# Side-chain preferences of a minibinder against alpha-1-acid glycoprotein 2

The binder covers a surface of alpha-1-acid glycoprotein 2 from Archelosauria where a largely hydrophobic helix lies beside a pair of strands and their connecting loop. Charged residues border this patch. The binder is a 76-residue protein with three helices, and every mutation below is made in its chain. All structures and outcomes are computational predictions, untested in the laboratory.

Target sequence: MVLGCMVAVLNLLPLLRANPLHCDFQVPQIPDNTTGSKLLGKWFYVAGASQFPLDWLEMTLIDNGYLQVDPNEQGQELFINQHISAMDECLTSNSTYFEVTVDHVTLIKNVQNRRTVGKLMNSSSEDILLIQIEIQKEKNYTGLYLYARNRPPSKVHLNELRNHAECLGLSEDKIVYAPWKKDPCPKEETKPSSSEDQEPPAAVTASFQGSL

Starting binder sequence: SVFEYLEALAKAPPTELNKKLAKKQIRHLKKYLKILQNDKDRDSELIKEIIKIAKKYIKMLQKALKRHKEEIAKRQ

The two are predicted to dock like this:
């Protein structure tokens, strides 16, 4: 009976209208015995959002990027080699790794007595990584990074990023999308002289503080 | 990070500064500064702090270039 449906709908309306922005979905991913293998390989940088001004600026300077995730022989840690194309430079870093425990997957970056810790967040797809980073300075700042197996990411995955950012008080216009106009780091040419804008290795090791 | 890279570039001894690269990165930062200063939210606390950071790194690189030029002049 249509009236009975209207009564049921009315009983649900207060729940729908009285549901303020609830953020219970913001939980770390729970690993299982396949999580390590599912993290391996290449992940393209899609977008980020950050409450921390330095990190936000860095996100706006990044043209492209990717992670290469490789196993440790012991299987407890997964090494991350990050590649960023920014300011016409290819910047790489190997100071980051995943640590997979029984309760969560932690991202750890150690640089000069600084330890940055993030968590792999629960998401709807194995095709994305949604990483939440906490930075403690004069106050606590939170950042979000979205990586994906493929580009462009689906609308569903972009909606997930937006939902997480909203719960951190970051409106959609504060999400910074990588423009994908250049390869993240060009394939090595057989004659490096055509890539003369790259510096010798001294610049390579400094590249990771604000992106993960 | 990008900013660790820029700091390393600027911290080179004055006689070893990669002048071409420092000038290039100043140009990139100035382009972004102009975009930020024209942003619709430029008066927000976030954008104001980002503008300040961009200006800081521009000044850091300009100072490195100035020290390079002064050191070269002293040796002539």
């Amino acid at each position: 009976m249509v009236l009975g449906c209207m009564v049921a709908v009315l009983n649900l309306l207060p729940l729908l209208r009285a549901n303020p922005l609830h953020c219970d979905f913001q939980v770390p991913q729970i690993p299982d015995n396949t999580t390590g293998s599912k993290l391996l390989g290449k992940w393209f940088y899609v977008a980020g959002a950050s409450q921390f001004p330095l990190d936000w600026l860095e996100m706006t300077l990044i043209d492209n990027g990717y992670l290469q995730v490789d196993p440790n022989e012991q299987g407890q840690e997964l090494f991350i080699n990050q590649h960023i194309s920014a300011m016409d430079e290819c910047l790489t870093s190997n100071s980051t790794y995943f640590e997979v425990t029984v309760d969560h997957v932690t991202l750890i970056k150690n640089v000069q007595n600084r330890r940055t810790v993030g968590k792999l967040m629960n998401s709807s797809s194995e095709d994305i990584l949604l990483i939440q980073i906490e930075i403690q300075k004069e106050k606590n700042y939170t950042g979000l990074y979205l990586y994906a197996r493929n580009r462009p990411p689906s609308k569903v995955h972009l909606n997930e990023l937006r939902n997480h950012a909203e719960c951190l008080g970051l409106s959609e216009d504060k999400i910074v999308y990588a423009p994908w106009k250049k390869d993240p780091c060009p394939k090595e040419e057989t004659k490096p002289s055509s890539s003369e804008d790259q510096e010798p290795p001294a610049a390579v090791t400094a590249s990771f503080q604000g992106s993960l | 990070s990008v900013f660790e890279y820029l700091e390393a570039l600027a911290k080179a001894p004055p006689t070893e500064l990669n002048k071409k690269l420092a000038k290039k990165q100043i140009r990139h930062l100035k382009k972004y500064l102009k975009i930020l200063q024209n942003d619709k939210d430029r008066d927000s606390e976030l954008i104001k702090e980002i503008i300040k950071i961009a200006k800081k790194y521009i000044k850091m690189l300009q100072k490195a270039l100035k020290r390079h030029k002064e050191e070269i002049a002293k040796r002539q």

## 1. p.Val2Glu

Binder Val2, in the first helix, rests against target Glu58 and Met87, and its backbone forms a hydrogen bond with Glu58. With glutamate here, predicted affinity is far lower. The candidate cannot be placed reliably on the target, so its contacts are unknown. A negative charge next to target Glu58 is probably repulsive, and valine stays.

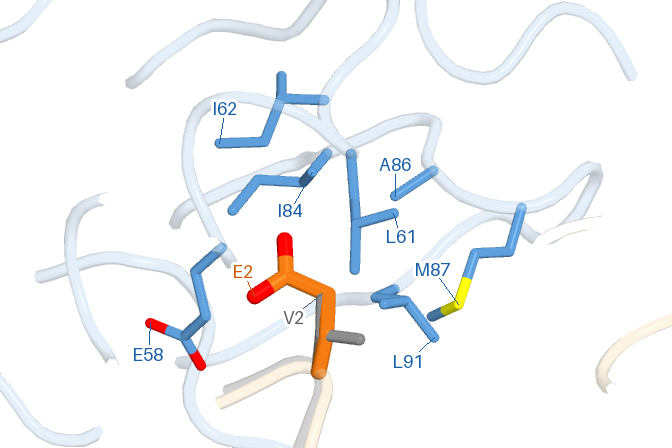
The p.Val2Glu site, with the old side chain in gray, the new one in orange and target residues, including Glu58, Leu61 and Met87, in blue. The close-ups each come from a single predicted structure, whose polar contacts are dashed; the description keeps to bonds found in a majority of the models.

## 2. p.Ser1Met

Binder Ser1 touches target Phe208 and Gln209 and shares a backbone hydrogen bond with target Ser207. Changing it to methionine is predicted to strengthen binding.

Met1 still meets Phe208, but now reaches Gln82, Ile84, Leu91, Thr92 and Ser93 on the target's strands, while its backbone hydrogen-bonds to target Glu58. The long, flexible side chain likely buries surface that serine cannot reach. The gain comes despite the loss of a salt bridge between binder Lys40 and target Asp173, and this candidate becomes the best design so far.

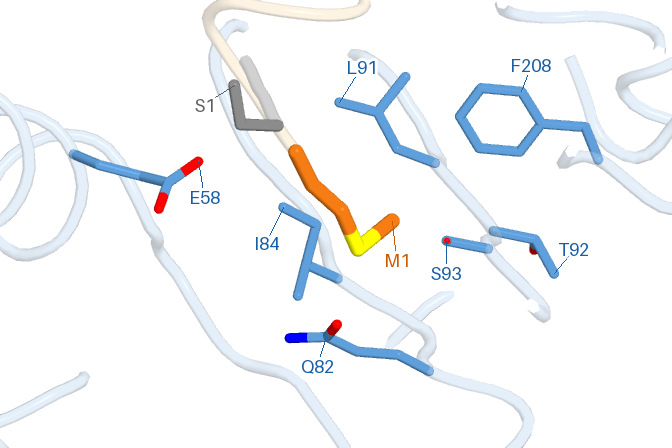
The p.Ser1Met mutation among target Glu58, Gln82, Ile84, Leu91, Thr92, Ser93 and Phe208.

## 3. p.Tyr32Leu

In the second helix, binder Tyr32 lies against target Leu57 and Thr60 and hydrogen-bonds to the latter. Leucine leaves the modelled interaction about as strong as before. It touches target Leu57 and Leu61 and makes no hydrogen bond, suggesting that nonpolar contact serves equally well here. The mutation is not carried forward.

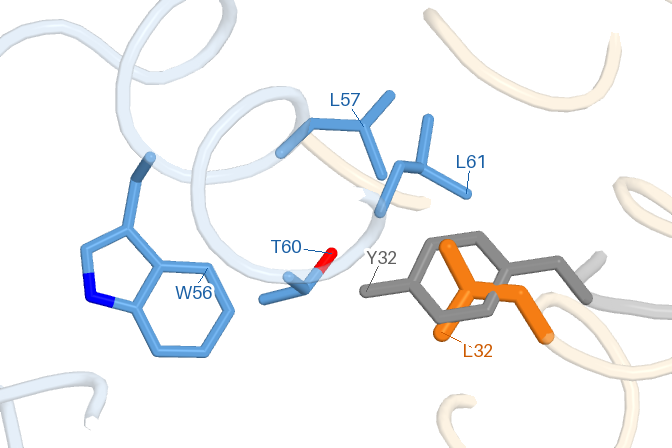
The p.Tyr32Leu mutation beside target Trp56, Leu57, Thr60 and Leu61.

## 4. p.Tyr5Asn

Binder Tyr5 extends from the first helix onto the target strand residues Glu89 and Leu91. Its replacement by asparagine is computed to be highly unfavorable. Asn5 has no lasting contact with the target, and the binder settles in a different position. A short polar side chain probably cannot cover the strand as the broad ring does, so tyrosine is retained.

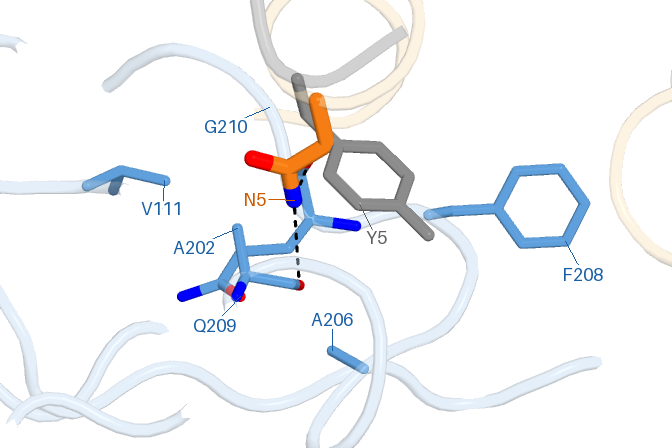
The p.Tyr5Asn mutation, with the previous binder overlaid on the new placement, shown with target residues including Val111, Phe208 and Gln209.

## 5. p.Ile50Ala

Binder Ile50, in the third helix, contacts Pro53, Trp56 and Leu57 on the target helix. When it is shortened to alanine, the modelled interaction gets stronger.

Ala50 touches only Trp56, so its contacts alone do not explain the gain. A methyl group may let the helices fit together more comfortably than branched isoleucine does, and alanine also favors helix formation. The best design so far now carries both Met1 and Ala50.

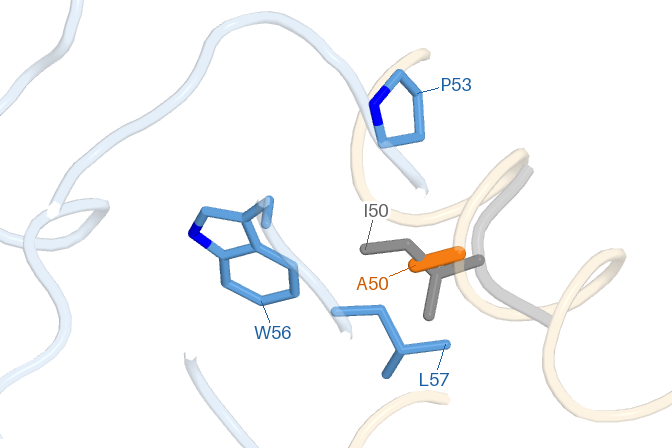
The p.Ile50Ala mutation with target Pro53, Trp56 and Leu57.

## 6. p.Gln25Met

From the second helix, binder Gln25 leans on target Met87 and hydrogen-bonds to its backbone. Predicted affinity is essentially unchanged with methionine. Met25 keeps the contact without the hydrogen bond, while binder Lys24 gains a hydrogen bond to the backbone of target Asp88. These changes may offset each other, and glutamine remains.

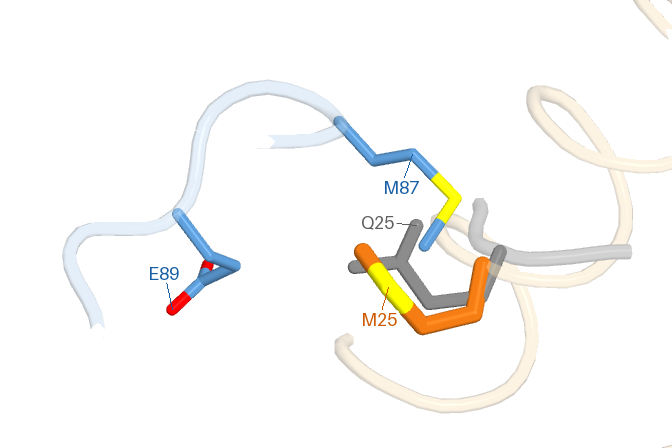
The p.Gln25Met mutation near target Met87 and Glu89.

## 7. p.Glu4Met

Binder Glu4, in the first helix, only grazes target Val111. Methionine at this position is predicted to weaken binding greatly.

Met4 contacts target Pro201 and Val204, and binder Val2 gains target Leu61. However, binder Met1 loses target Gln82, binder His28 no longer rests on target Asp88, and the salt bridge from binder Lys24 to target Glu89 breaks. The new peripheral contacts seem to come at the expense of more valuable ones on the strands and loop. Glutamate is kept.

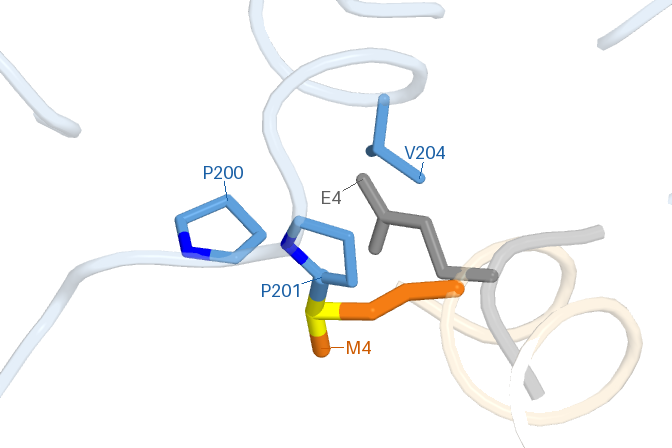
The p.Glu4Met mutation with target Pro200, Pro201 and Val204, the previous binder superimposed on the new placement.

## 8. p.Ala8Val

Farther along the first helix, binder Ala8 sits against target Phe208. The modelled interaction becomes much weaker with valine.

Val8 finds no consistent partner, and the binder moves. Its Val2 gains target Leu61, and its Tyr5 gains target Met87 and a hydrogen bond to target Glu89. The binder's second helix, though, loses the Lys24 salt bridge, the Gln25 hydrogen bond and the contact of His28 with target Met87. Branched valine may be too bulky for the original arrangement, and alanine stays.

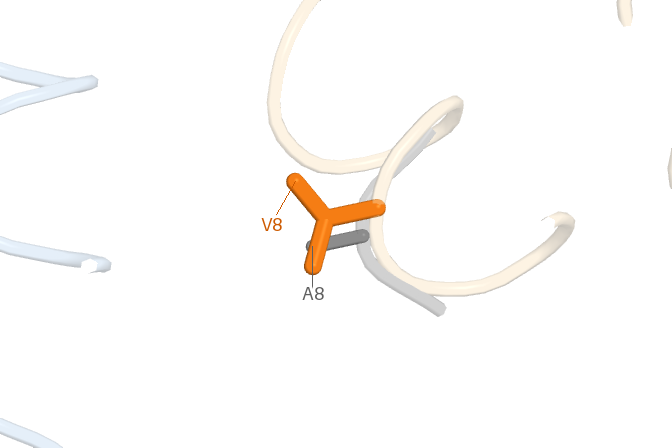
The p.Ala8Val mutation, with the previous binder overlaid on the new placement and no target residue near enough to show.

## 9. p.Tyr32Phe

In the best design so far, binder Tyr32 contacts only target Leu61. Removing its hydroxyl to give phenylalanine is computed to be roughly neutral. Phe32 touches target Leu57, Thr60 and Leu61. Together with the leucine candidate, this suggests that several large nonpolar side chains suit the position. Tyrosine is carried forward.

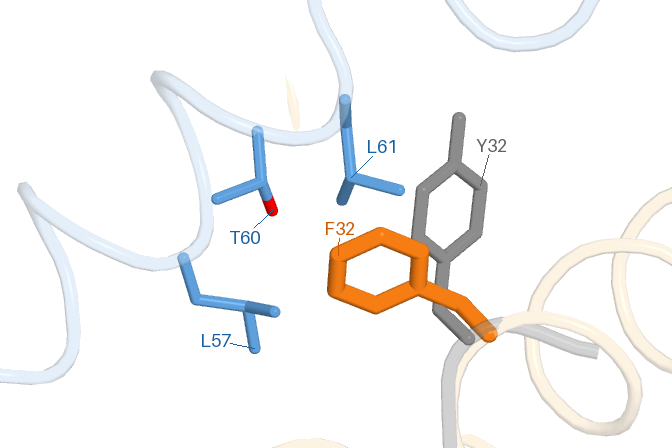
The p.Tyr32Phe mutation alongside target Leu57, Thr60 and Leu61.

## 10. p.Ala54Ile

Binder Ala54, in the third helix, has only marginal contact with target Leu57. Isoleucine makes little difference to predicted affinity. It does reach Leu57 more fully, but binder Phe3 and Ile53 already contact that residue, perhaps leaving little to gain. The mutation is not adopted.

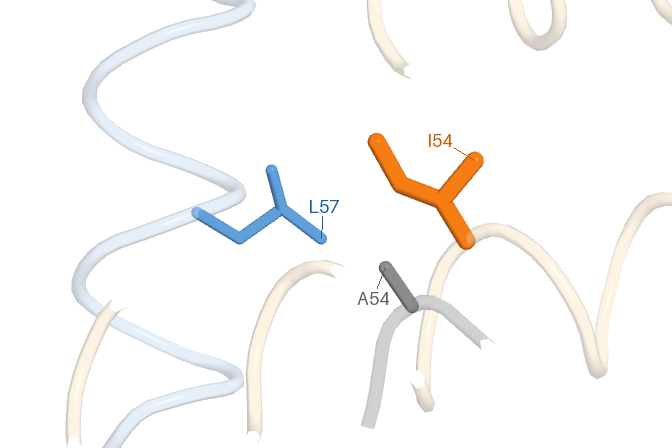
The p.Ala54Ile mutation next to target Leu57.

## 11. p.Leu21Phe

Binder Leu21, in the second helix, just brushes target Glu89. The phenylalanine candidate has much lower predicted affinity.

Phe21 lies against target Met87 and Glu89. Binder Val2 also gains target Ala86, and the backbone of binder Phe3 hydrogen-bonds to target Glu58. In exchange, binder Tyr5 loses Glu89 and binder Gln25 loses its hydrogen bond to Met87. The larger ring plausibly crowds this part of the target and unsettles the fit of Tyr5. Leucine is retained.

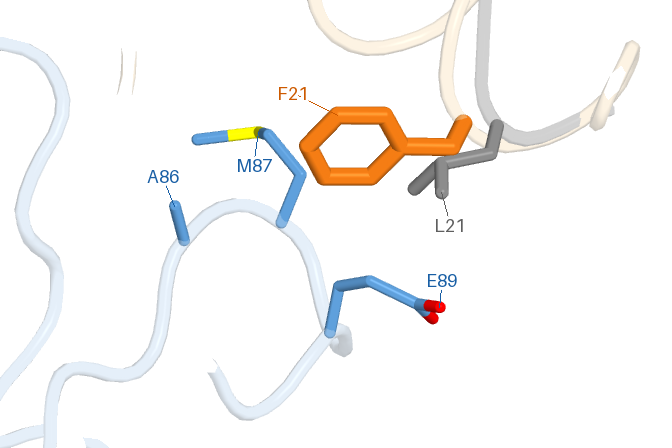
The p.Leu21Phe mutation with target Ala86, Met87 and Glu89, the previous binder aligned to the new placement.

## 12. p.Lys40Arg

Binder Lys40 sits in a loop and, in the best design so far, again forms a salt bridge with target Asp173. Arginine is predicted to leave binding about the same. Although it preserves the charge, Arg40 has no persistent target contact, which implies that this bridge contributes little. Lysine stays.

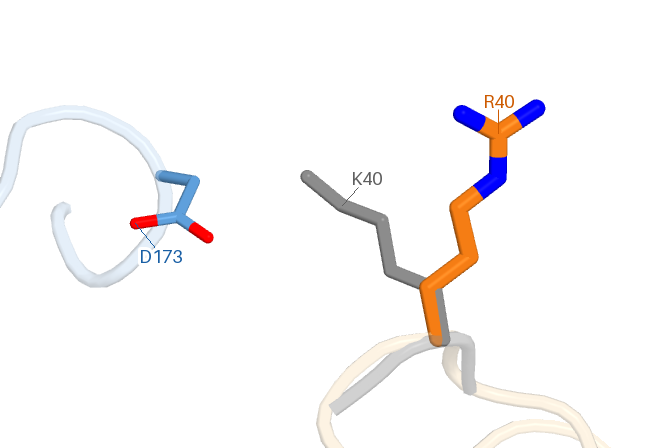
The p.Lys40Arg mutation and target Asp173.

## 13. p.Thr15Val

Binder Thr15 lies in the loop between the first two helices and has no regular partner on the target. With valine, the modelled interaction is practically unchanged. Val15 likewise stays out of contact, which probably explains why exchanging a hydroxyl for a methyl group matters so little. Threonine is kept.

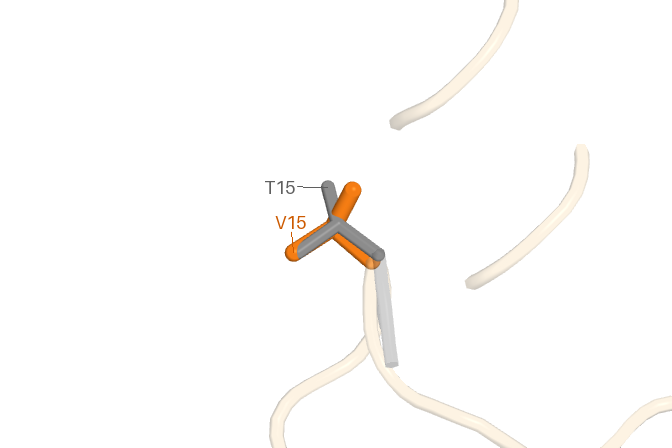
The p.Thr15Val mutation, with no target residue close enough to appear.

## 14. p.Tyr5Leu

This candidate puts leucine in place of binder Tyr5, which rests on target Glu89 and Leu91. The mutation is computed to be strongly unfavorable. Leu5 touches both residues and adds target Ala86 and Met87, so its contacts do not account for the drop. Given the asparagine result, the size or flatness of the ring may matter more than hydrophobicity alone. Tyrosine remains.

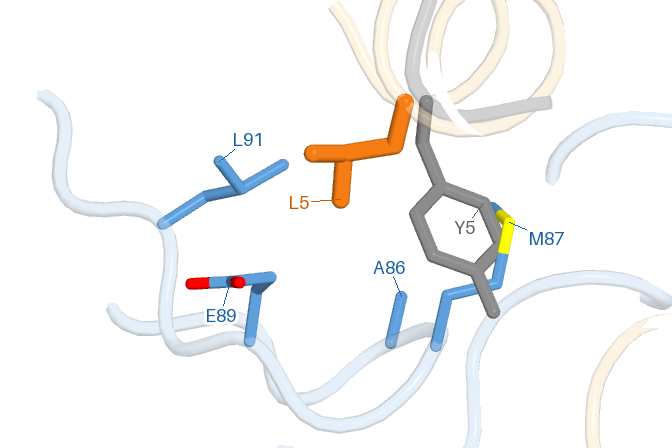
The p.Tyr5Leu mutation with target Ala86, Met87, Glu89 and Leu91, the previous binder overlaid on the new placement.

## 15. p.Tyr5Phe

Binder Tyr5, still against target Glu89 and Leu91, is here changed to phenylalanine. Predicted affinity holds about level. Phe5 preserves both contacts, although binder His28 no longer leans on target Asp88. Across the three replacements, the aromatic ring appears to be the important feature and the hydroxyl dispensable. The best design so far keeps tyrosine.

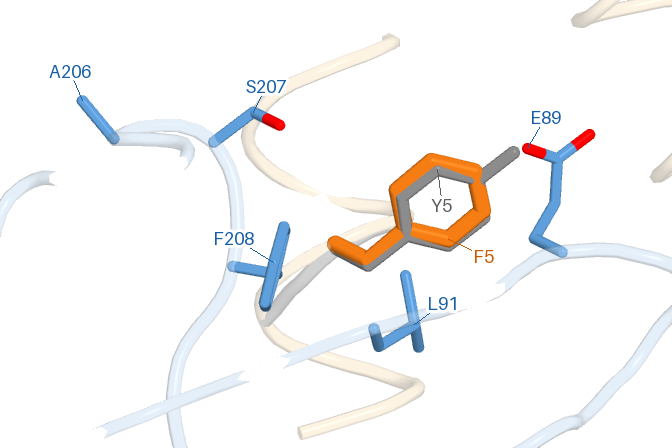
The p.Tyr5Phe mutation with target Glu89, Leu91, Ala206, Ser207 and Phe208.

## The final design and what the target favors

The best design overall combines p.Ser1Met and p.Ile50Ala. Its predicted affinity is far higher than that of the starting binder, and its interface is modelled with confidence.

Final binder sequence: MVFEYLEALAKAPPTELNKKLAKKQIRHLKKYLKILQNDKDRDSELIKEAIKIAKKYIKMLQKALKRHKEEIAKRQ

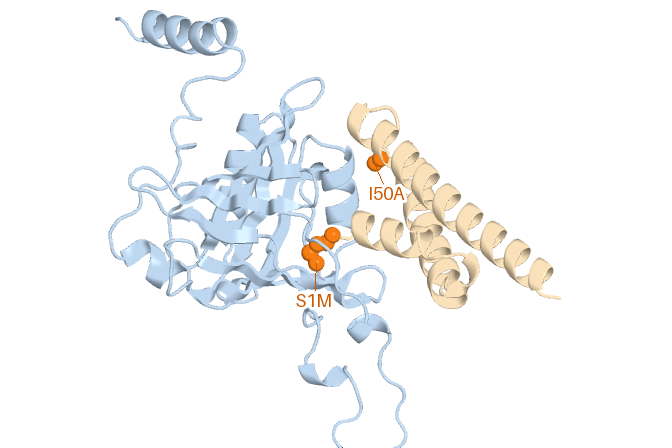
The final complex, with the target in pale blue, the binder in pale orange and the side chains of binder Met1 and Ala50 as orange spheres.

On the target's strands, the predictions favor a long nonpolar side chain such as methionine at binder position 1 and an aromatic ring at position 5. Nearby, they prefer valine at position 2, beside target Glu58, and a small alanine at position 8, against target Phe208. Binder Lys24, Gln25 and His28 engage the target from Met87 to Glu89, although methionine is tolerated at position 25.

The target helix is covered mainly by hydrophobic binder residues, including Phe3, Leu36, Leu46, Ile47 and Ile53, none of which is varied here. Alanine is favored over isoleucine at binder position 50, opposite target Trp56, while position 32 accepts tyrosine, phenylalanine or leucine.

The predictions argue against a negative charge at binder position 2, methionine in place of Glu4, loss of the ring at position 5, and added bulk at positions 8 and 21. Several of these mutations create new contacts yet lower predicted affinity, so added contact appears worthwhile only when it preserves the fit around the target's strands and their connecting loop.